The target is alkyl hydroperoxide reductase subunit F from Acinetobacter: MLDTNTSAQLKTLLERLESPIEIVASLNGSDKSDKIKELVTEIAALSDQVTARFDGQNDRKPSFGIAKVGEQPRVFFAGLPMGHEFTSLILALLQVSGLCTESF

The starting binder is an antibody Fv: VH: QVQLVQSGAEVKKPGASVKVSCKASGYTFTDYIINWMRQAPGQGLEWMGWINPGSGDTTYADKFQGRVTFTLDTSISTAYMELSRLRSDDTAVYYCARNLPSWLFVLAYWGQGTLVTVSS VL: DVVMTQSPLSLPVTLGQPASISCRSSQSPLRPYEYLYRHWYLQKPGQSPQLLIYLVSFRASGVPDRFSGSGSGTDFTLKISRVEAEDVGVYYCMQSLHGTATFGQGTKLEIK

The two are predicted to dock like this:
Amino acid sequence: MLDTNTSAQLKTLLERLESPIEIVASLNGSDKSDKIKELVTEIAALSDQVTARFDGQNDRKPSFGIAKVGEQPRVFFAGLPMGHEFTSLILALLQVSGLCTESF
Amino acid sequence: QVQLVQSGAEVKKPGASVKVSCKASGYTFTDYIINWMRQAPGQGLEWMGWINPGSGDTTYADKFQGRVTFTLDTSISTAYMELSRLRSDDTAVYYCARNLPSWLFVLAYWGQGTLVTVSS
Amino acid sequence: DVVMTQSPLSLPVTLGQPASISCRSSQSPLRPYEYLYRHWYLQKPGQSPQLLIYLVSFRASGVPDRFSGSGSGTDFTLKISRVEAEDVGVYYCMQSLHGTATFGQGTKLEIK
């Protein structure tokens, strides 16, 4: 799902994660669920600070949330983030990990 | 390695059009969004819009909507900006710039600029 | 319409001294991560602009570590720990939220 150039750039950005994060997906049997599982798995493979699990119990399916490991998810996506929403997903990973939190 | 080379300076009369080219090299042209900016003499930067060479999609800043058109020739890895119905306050240096990756709107690589002078 | 307001607009600095440039956005972020759509460019005399800092605090390739960025909400800061002669030029902040871009007015840094 991610091309080589995007994967390389994303790998570099994910080096800036400030704490381990987890992506928790709530899936159904749809094509969109399969694509979300593929995307989230590819992202987790780019950093050992990112893990994924697919046992989410959100009533909205397919969806996924982003959390610091050990915390509840704080940012949610209600579908496959493509185009402009892909950037939002990546920035959410960074923000949830603690990037620039001192100024809030 | 990544390089954006723009066409040379132009002198135009009010009411004319100008077409500035931006030739890309060192990367796959269709994978990255090209933005256009301008800078009037002694003034700041102004974003004009972008074009996605992979999809052909465009976005124009409100100020230029209806006067600017972005086009492509992918066979020569070249983007074009055409500004019509020129007026004297369109005198500026025009820049093209590429996003860092296509999905992150950050202007990583810039052309050298093209001076367009609009005068009687 | 987002307005990006820089301060100061003119910044004379003694070589070797620190410098600080502020940028304020007229638009508050709706989502927690939206403040990250803030970037800094340097235009040296007679040159095209160049990317300096992106996503608030990431240095572009080749940018020395005396440059740093910070901020959140609507307030953003570029700092230079020790100004060198090659740092002269005009600094622009930019926002890129929602697929469009807006530049600040620019801050001209000069050696006094």

The site is largely helical, spanning target residues T6 to R16 and F86 to Q95, with V75 on a strand and a loop from L99 to F104. Numbering is sequential along each chain, and residues without a heavy-chain or light-chain label belong to the target. All structures and outcomes here are computed, not measured.

Heavy-chain P101A, replacing a CDR-H3 proline that rests against Q9, would impair recognition. True?

Result: Not true; predicted recognition improves greatly, and this becomes the working design. Alanine only grazes Q9, but heavy-chain W103 gains a hydrogen bond to Q9 and light-chain S57 one to R16, while light-chain Y37 loses its bond to S88. Removing proline may let the loop settle better.

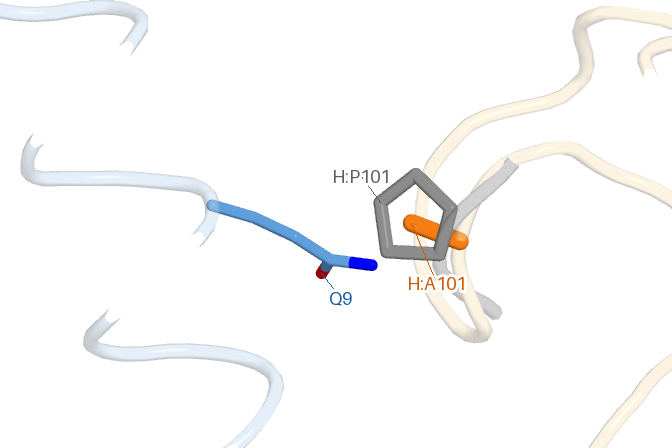
Heavy-chain P101A beside Q9, with the old side chain gray, the new one orange and the target's residues blue. The close-ups each come from a single predicted structure, whose polar contacts are dashed; the text goes by what most predictions agree on, which may be fewer bonds.

Light-chain R31, P32 and S57 respectively brush V75 and F76, contact Q95 and hydrogen-bond to R16. Does R31T+P32N+S57D make a weaker binder?

Result: Yes, far weaker in prediction, with no reliable binding arrangement. An acid near R16 looks attractive, so simple charge pairing does not explain this.

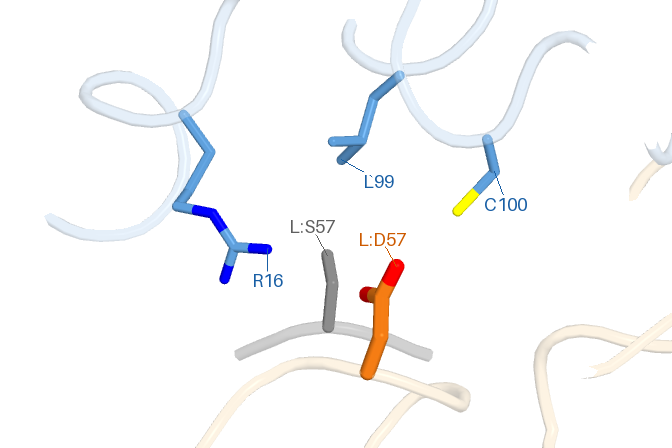
Light-chain S57D with R16, L99 and C100.

Does heavy-chain Y32P + light-chain Y33L damage the interface? The first tyrosine skims N5; the second lies against V75, S88, L91, A92 and Q95.

Result: Yes, predicted binding suffers badly, and no convincing complex emerges. Leucine may cover that broad patch poorly, or proline may distort CDR-H1.

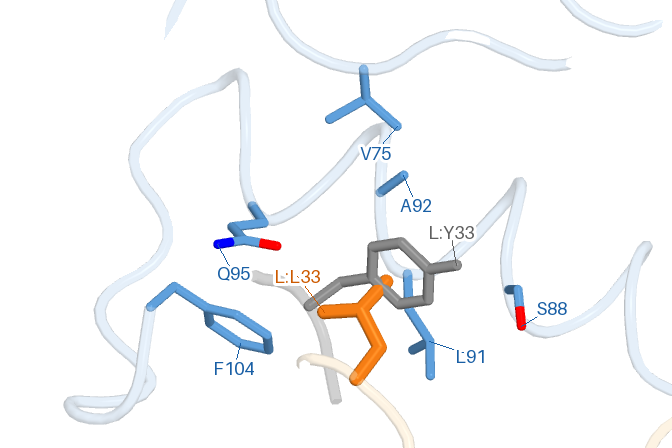
Light-chain Y33L facing V75, S88, L91, A92 and Q95.

Light-chain Y54, in the framework, grazes L13, while light-chain L55 meets L13 and L91. Is the Y54L+L55Y binder stronger or weaker?

Result: Much weaker, as modelled, with no dependable placement. Tyrosine may be too bulky between the two target leucines, though this step does not isolate it.

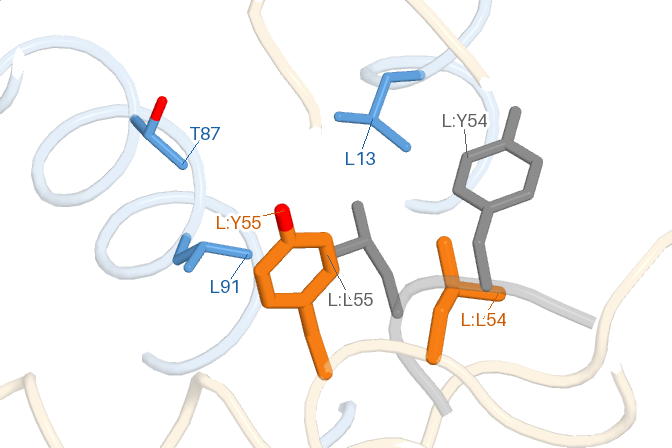
Light-chain Y54L+L55Y near L13, T87 and L91.

Heavy-chain Y32R + light-chain S57D+F58L alters the slight N5 contact, the R16 hydrogen bonds and a ring lying against L13, R16, L94 and L99. Recognition would suffer: true?

Result: True, predicted recognition falls sharply, leaving the antibody's position uncertain. Losing the ring's hydrophobic coverage is one plausible cause.

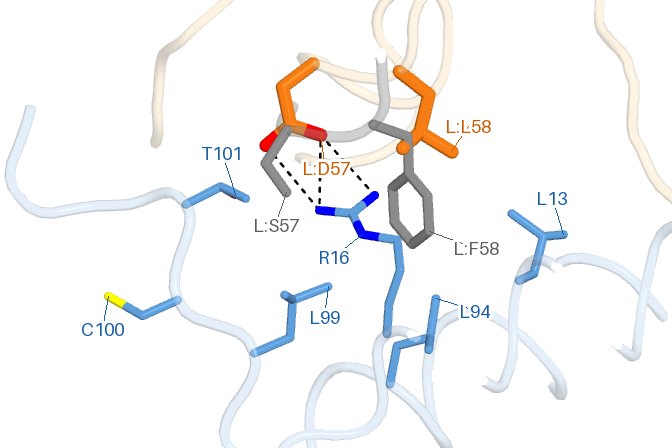
Light-chain S57D+F58L with L13, R16, L94 and L99.

Heavy-chain W103 contacts T6, L10, L13, F86, T87 and I90, with hydrogen bonds to Q9 and T87. Does W103F weaken binding?

Result: Not weaker, just about equivalent in prediction; the working design keeps tryptophan. Phenylalanine loses I90 but retains most neighbors and the backbone bond to T87, while heavy-chain Y32 takes up bonding to Q9. A smaller aromatic ring apparently suffices.

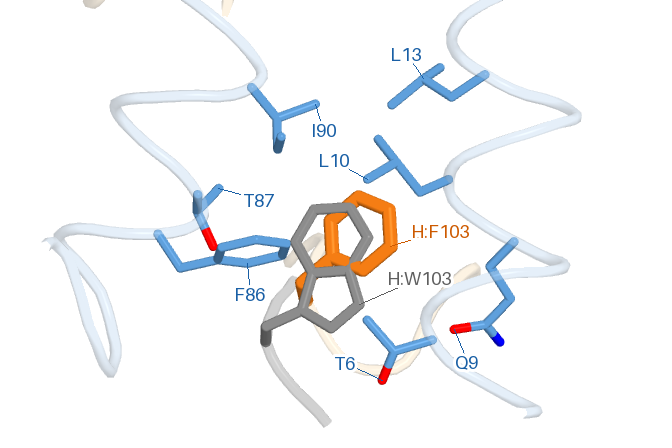
Heavy-chain W103F among T6, Q9, L10, L13, F86, T87 and I90.

Does light-chain Y33H+Y35L+V56L harm the interface? The first tyrosine covers the patch around A92, the second touches Q95 and C100 and bonds to L99's backbone, and the valine meets C100.

Result: No, binding is expected to hold, though these replacements are not kept. Histidine retains the patch except V75, and both leucines reach C100, which probably preserves enough packing.

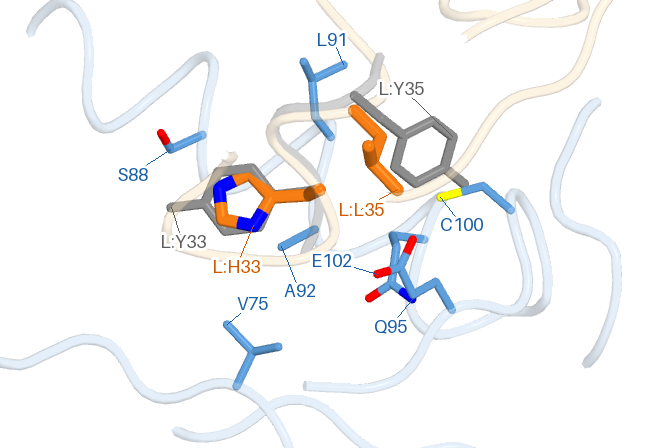
Light-chain Y33H+Y35L with L91, A92, Q95, C100 and E102.

Stronger or weaker with heavy-chain S102M + light-chain Y35G+L55D? The serine brushes T6, the tyrosine holds the L99 loop, and the leucine sits against L13 and L91.

Result: Far weaker by prediction, without a credible complex. Burying a charge between leucines is a likely cost, and glycine may loosen CDR-L1.

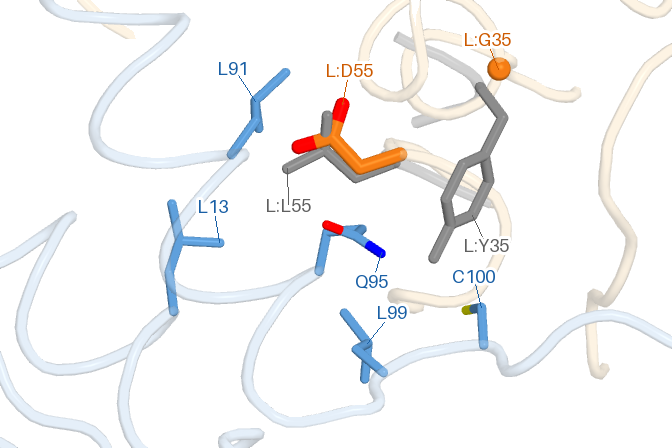
Light-chain Y35G+L55D laid onto the earlier design's pose, with L13, L91, Q95, L99 and C100.

Heavy-chain Y32T + light-chain Y33W+Y54M replaces tyrosines that respectively skim N5, cover the A92 patch and graze L13. Is it true that recognition would be impaired?

Result: Not true; computed recognition improves, and all three enter the working design. Tryptophan covers the same patch, methionine still grazes L13, threonine makes no lasting contact, and light-chain K79 gains F104. These contacts do not single out a cause.

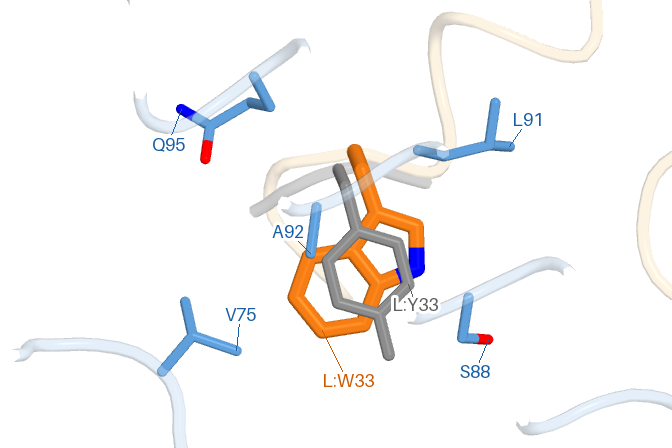
Light-chain Y33W against V75, S88, L91, A92 and Q95.

Would light-chain P32N+Y35K+S57E make a weaker binder? The outgoing residues engage Q95, the L99–C100 stretch and R16, respectively.

Result: Yes, a much weaker one in the model, with no trustworthy fit. Polar replacements may sacrifice packing, and again an acid near R16 brings no rescue.

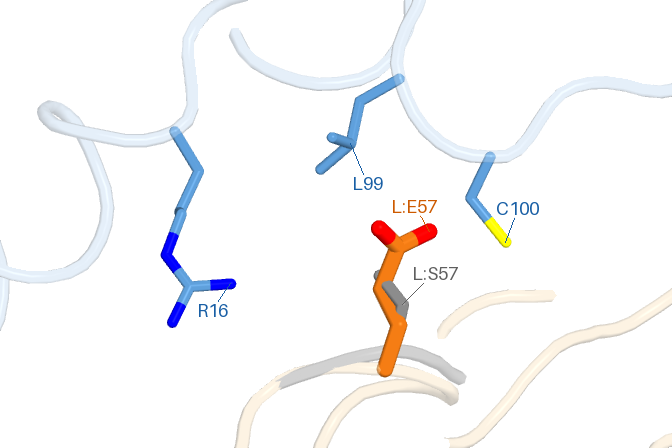
Light-chain S57E beside R16, L99 and C100.

Does heavy-chain A108G + light-chain W33Y+Y37L damage the interface? The alanine has no stable target contact, the tryptophan covers the A92 patch, and the tyrosine meets T87 and L91.

Result: No, predicted binding benefits, giving a new working design. The restored tyrosine keeps the patch, leucine keeps L91, and glycine stays off the target. Light-chain L36 gains L94, although contacts with T6 and F104 and the L99 hydrogen bond disappear. CDR-L1 may repack more comfortably.

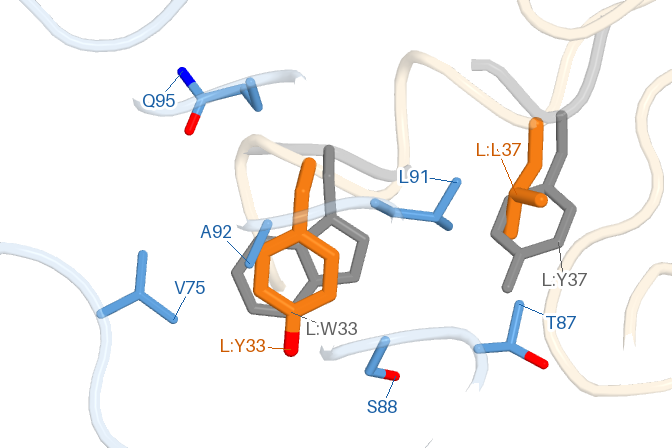
Light-chain W33Y+Y37L with V75, T87, S88, L91, A92 and Q95.

Light-chain Y35 now rests on E102, and light-chain S57 still bonds to R16. Would you call Y35F+S57A stronger or weaker?

Result: Neither; the prediction is comparable, and the working design stands. Phenylalanine meets C100 and alanine keeps the backbone bond to R16, suggesting that both hydroxyls are dispensable.

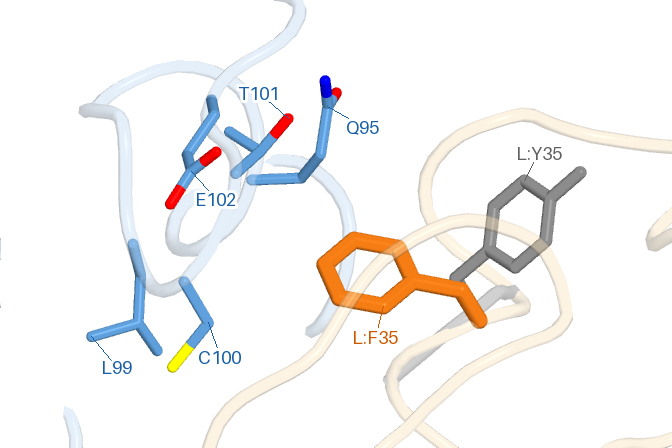
Light-chain Y35F near L99, C100 and E102.

Light-chain Y33R+S57T, changing the residues on the A92 patch and R16, would impair recognition. True?

Result: True, modelled recognition drops steeply. Threonine preserves the R16 bonds, but arginine loses V75 and S88, and heavy-chain W103 loses packing against T87. A flexible, charged side chain probably substitutes poorly for the ring.

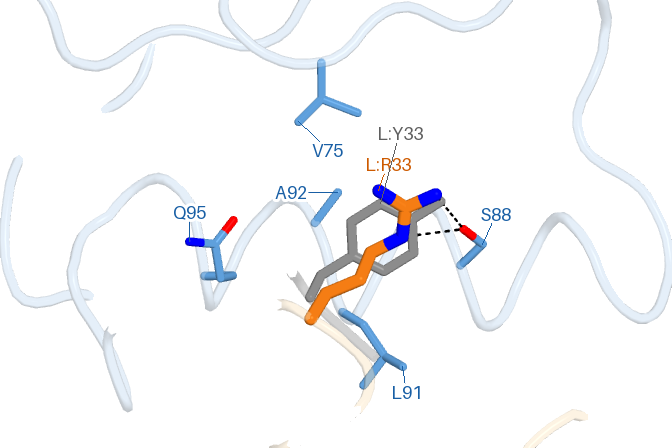
Light-chain Y33R with V75, S88, L91, A92 and Q95.

Light-chain L36 nestles among L91, L94, Q95 and C100. Does L36A weaken the binder?

Result: Yes, predicted binding is far weaker. Alanine reaches only L91, and new contacts elsewhere, including a salt bridge from light-chain R31 to E85, do not compensate. This lone replacement likely leaves a hydrophobic gap.

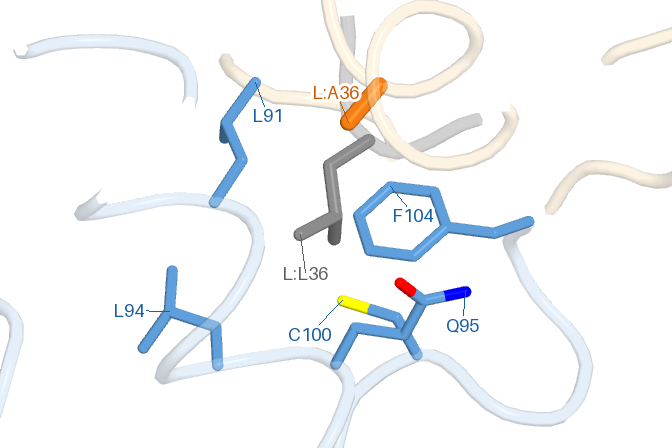
Light-chain L36A among L91, L94, Q95 and C100.

Does light-chain L36Y+V56Y+F58E hurt the interface? It replaces that same leucine, a valine grazing C100, and the ring against L13, R16, L94 and L99.

Result: Yes, binding is expected to suffer severely, and no reliable arrangement appears. The tyrosines may crowd the site, while glutamate brings charge to a mostly greasy surface.

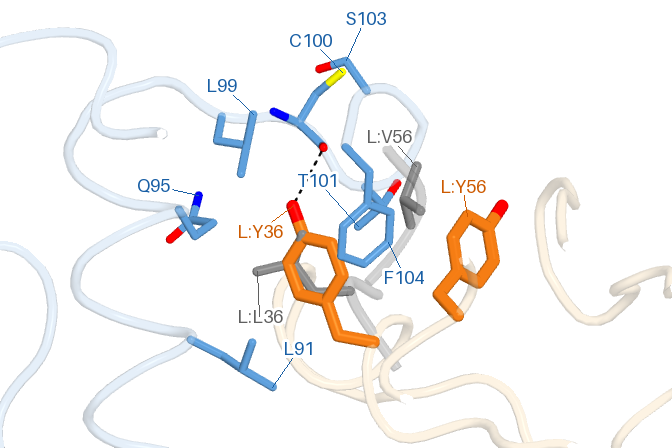
Light-chain L36Y+V56Y near L91, Q95, L99 and C100.

Light-chain P32 and M54 only brush Q95 and L13, respectively. Is P32M+M54Y stronger or weaker?

Result: Stronger in prediction, and both replacements are kept. Methionine presses against Q95, the restored tyrosine against L13, and light-chain V56 against C100. Firming up marginal contacts probably accounts for the gain.

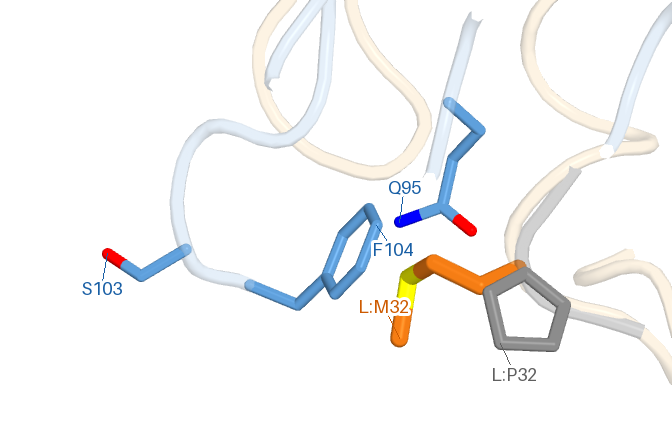
Light-chain P32M with Q95, S103 and F104.

This working design is the best overall, predicted to bind far better than the start. It carries heavy-chain Y32T+P101A+A108G and light-chain P32M+Y37L: VH: QVQLVQSGAEVKKPGASVKVSCKASGYTFTDTIINWMRQAPGQGLEWMGWINPGSGDTTYADKFQGRVTFTLDTSISTAYMELSRLRSDDTAVYYCARNLASWLFVLGYWGQGTLVTVSS VL: DVVMTQSPLSLPVTLGQPASISCRSSQSPLRMYEYLLRHWYLQKPGQSPQLLIYLVSFRASGVPDRFSGSGSGTDFTLKISRVEAEDVGVYYCMQSLHGTATFGQGTKLEIK

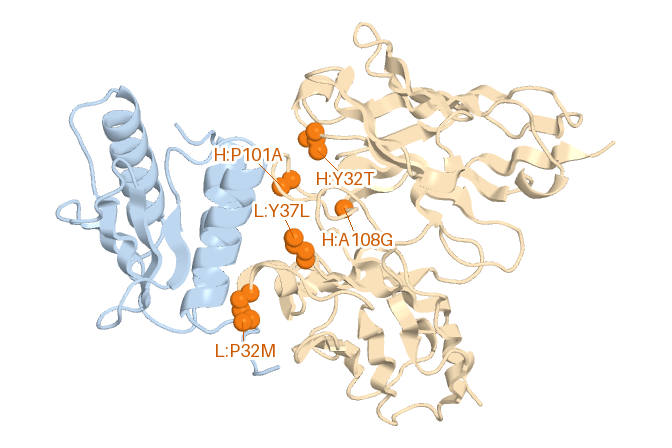
The final complex, target pale blue and binder pale orange, with side chains that differ from the start as orange spheres.

The predictions favor close hydrophobic coverage of the target's helices. That means an aromatic at heavy-chain 103 against L10, L13 and F86, alanine rather than proline at heavy-chain 101, and leucine at light-chain 36 against L91 and L94. Evidence from combined replacements also supports a ring at light-chain 33, retaining light-chain L55 and F58, and pairing light-chain M32 with Y54. Light-chain 35 tolerates other sizable hydrophobic residues, and serine or alanine serves at light-chain 57 beside R16.

The clearest thing to avoid is shrinking light-chain 36 to alanine. Acids at light-chain 55, 57 or 58, and leucine or arginine at light-chain 33, also appear only in designs predicted to bind far worse, though always alongside other replacements.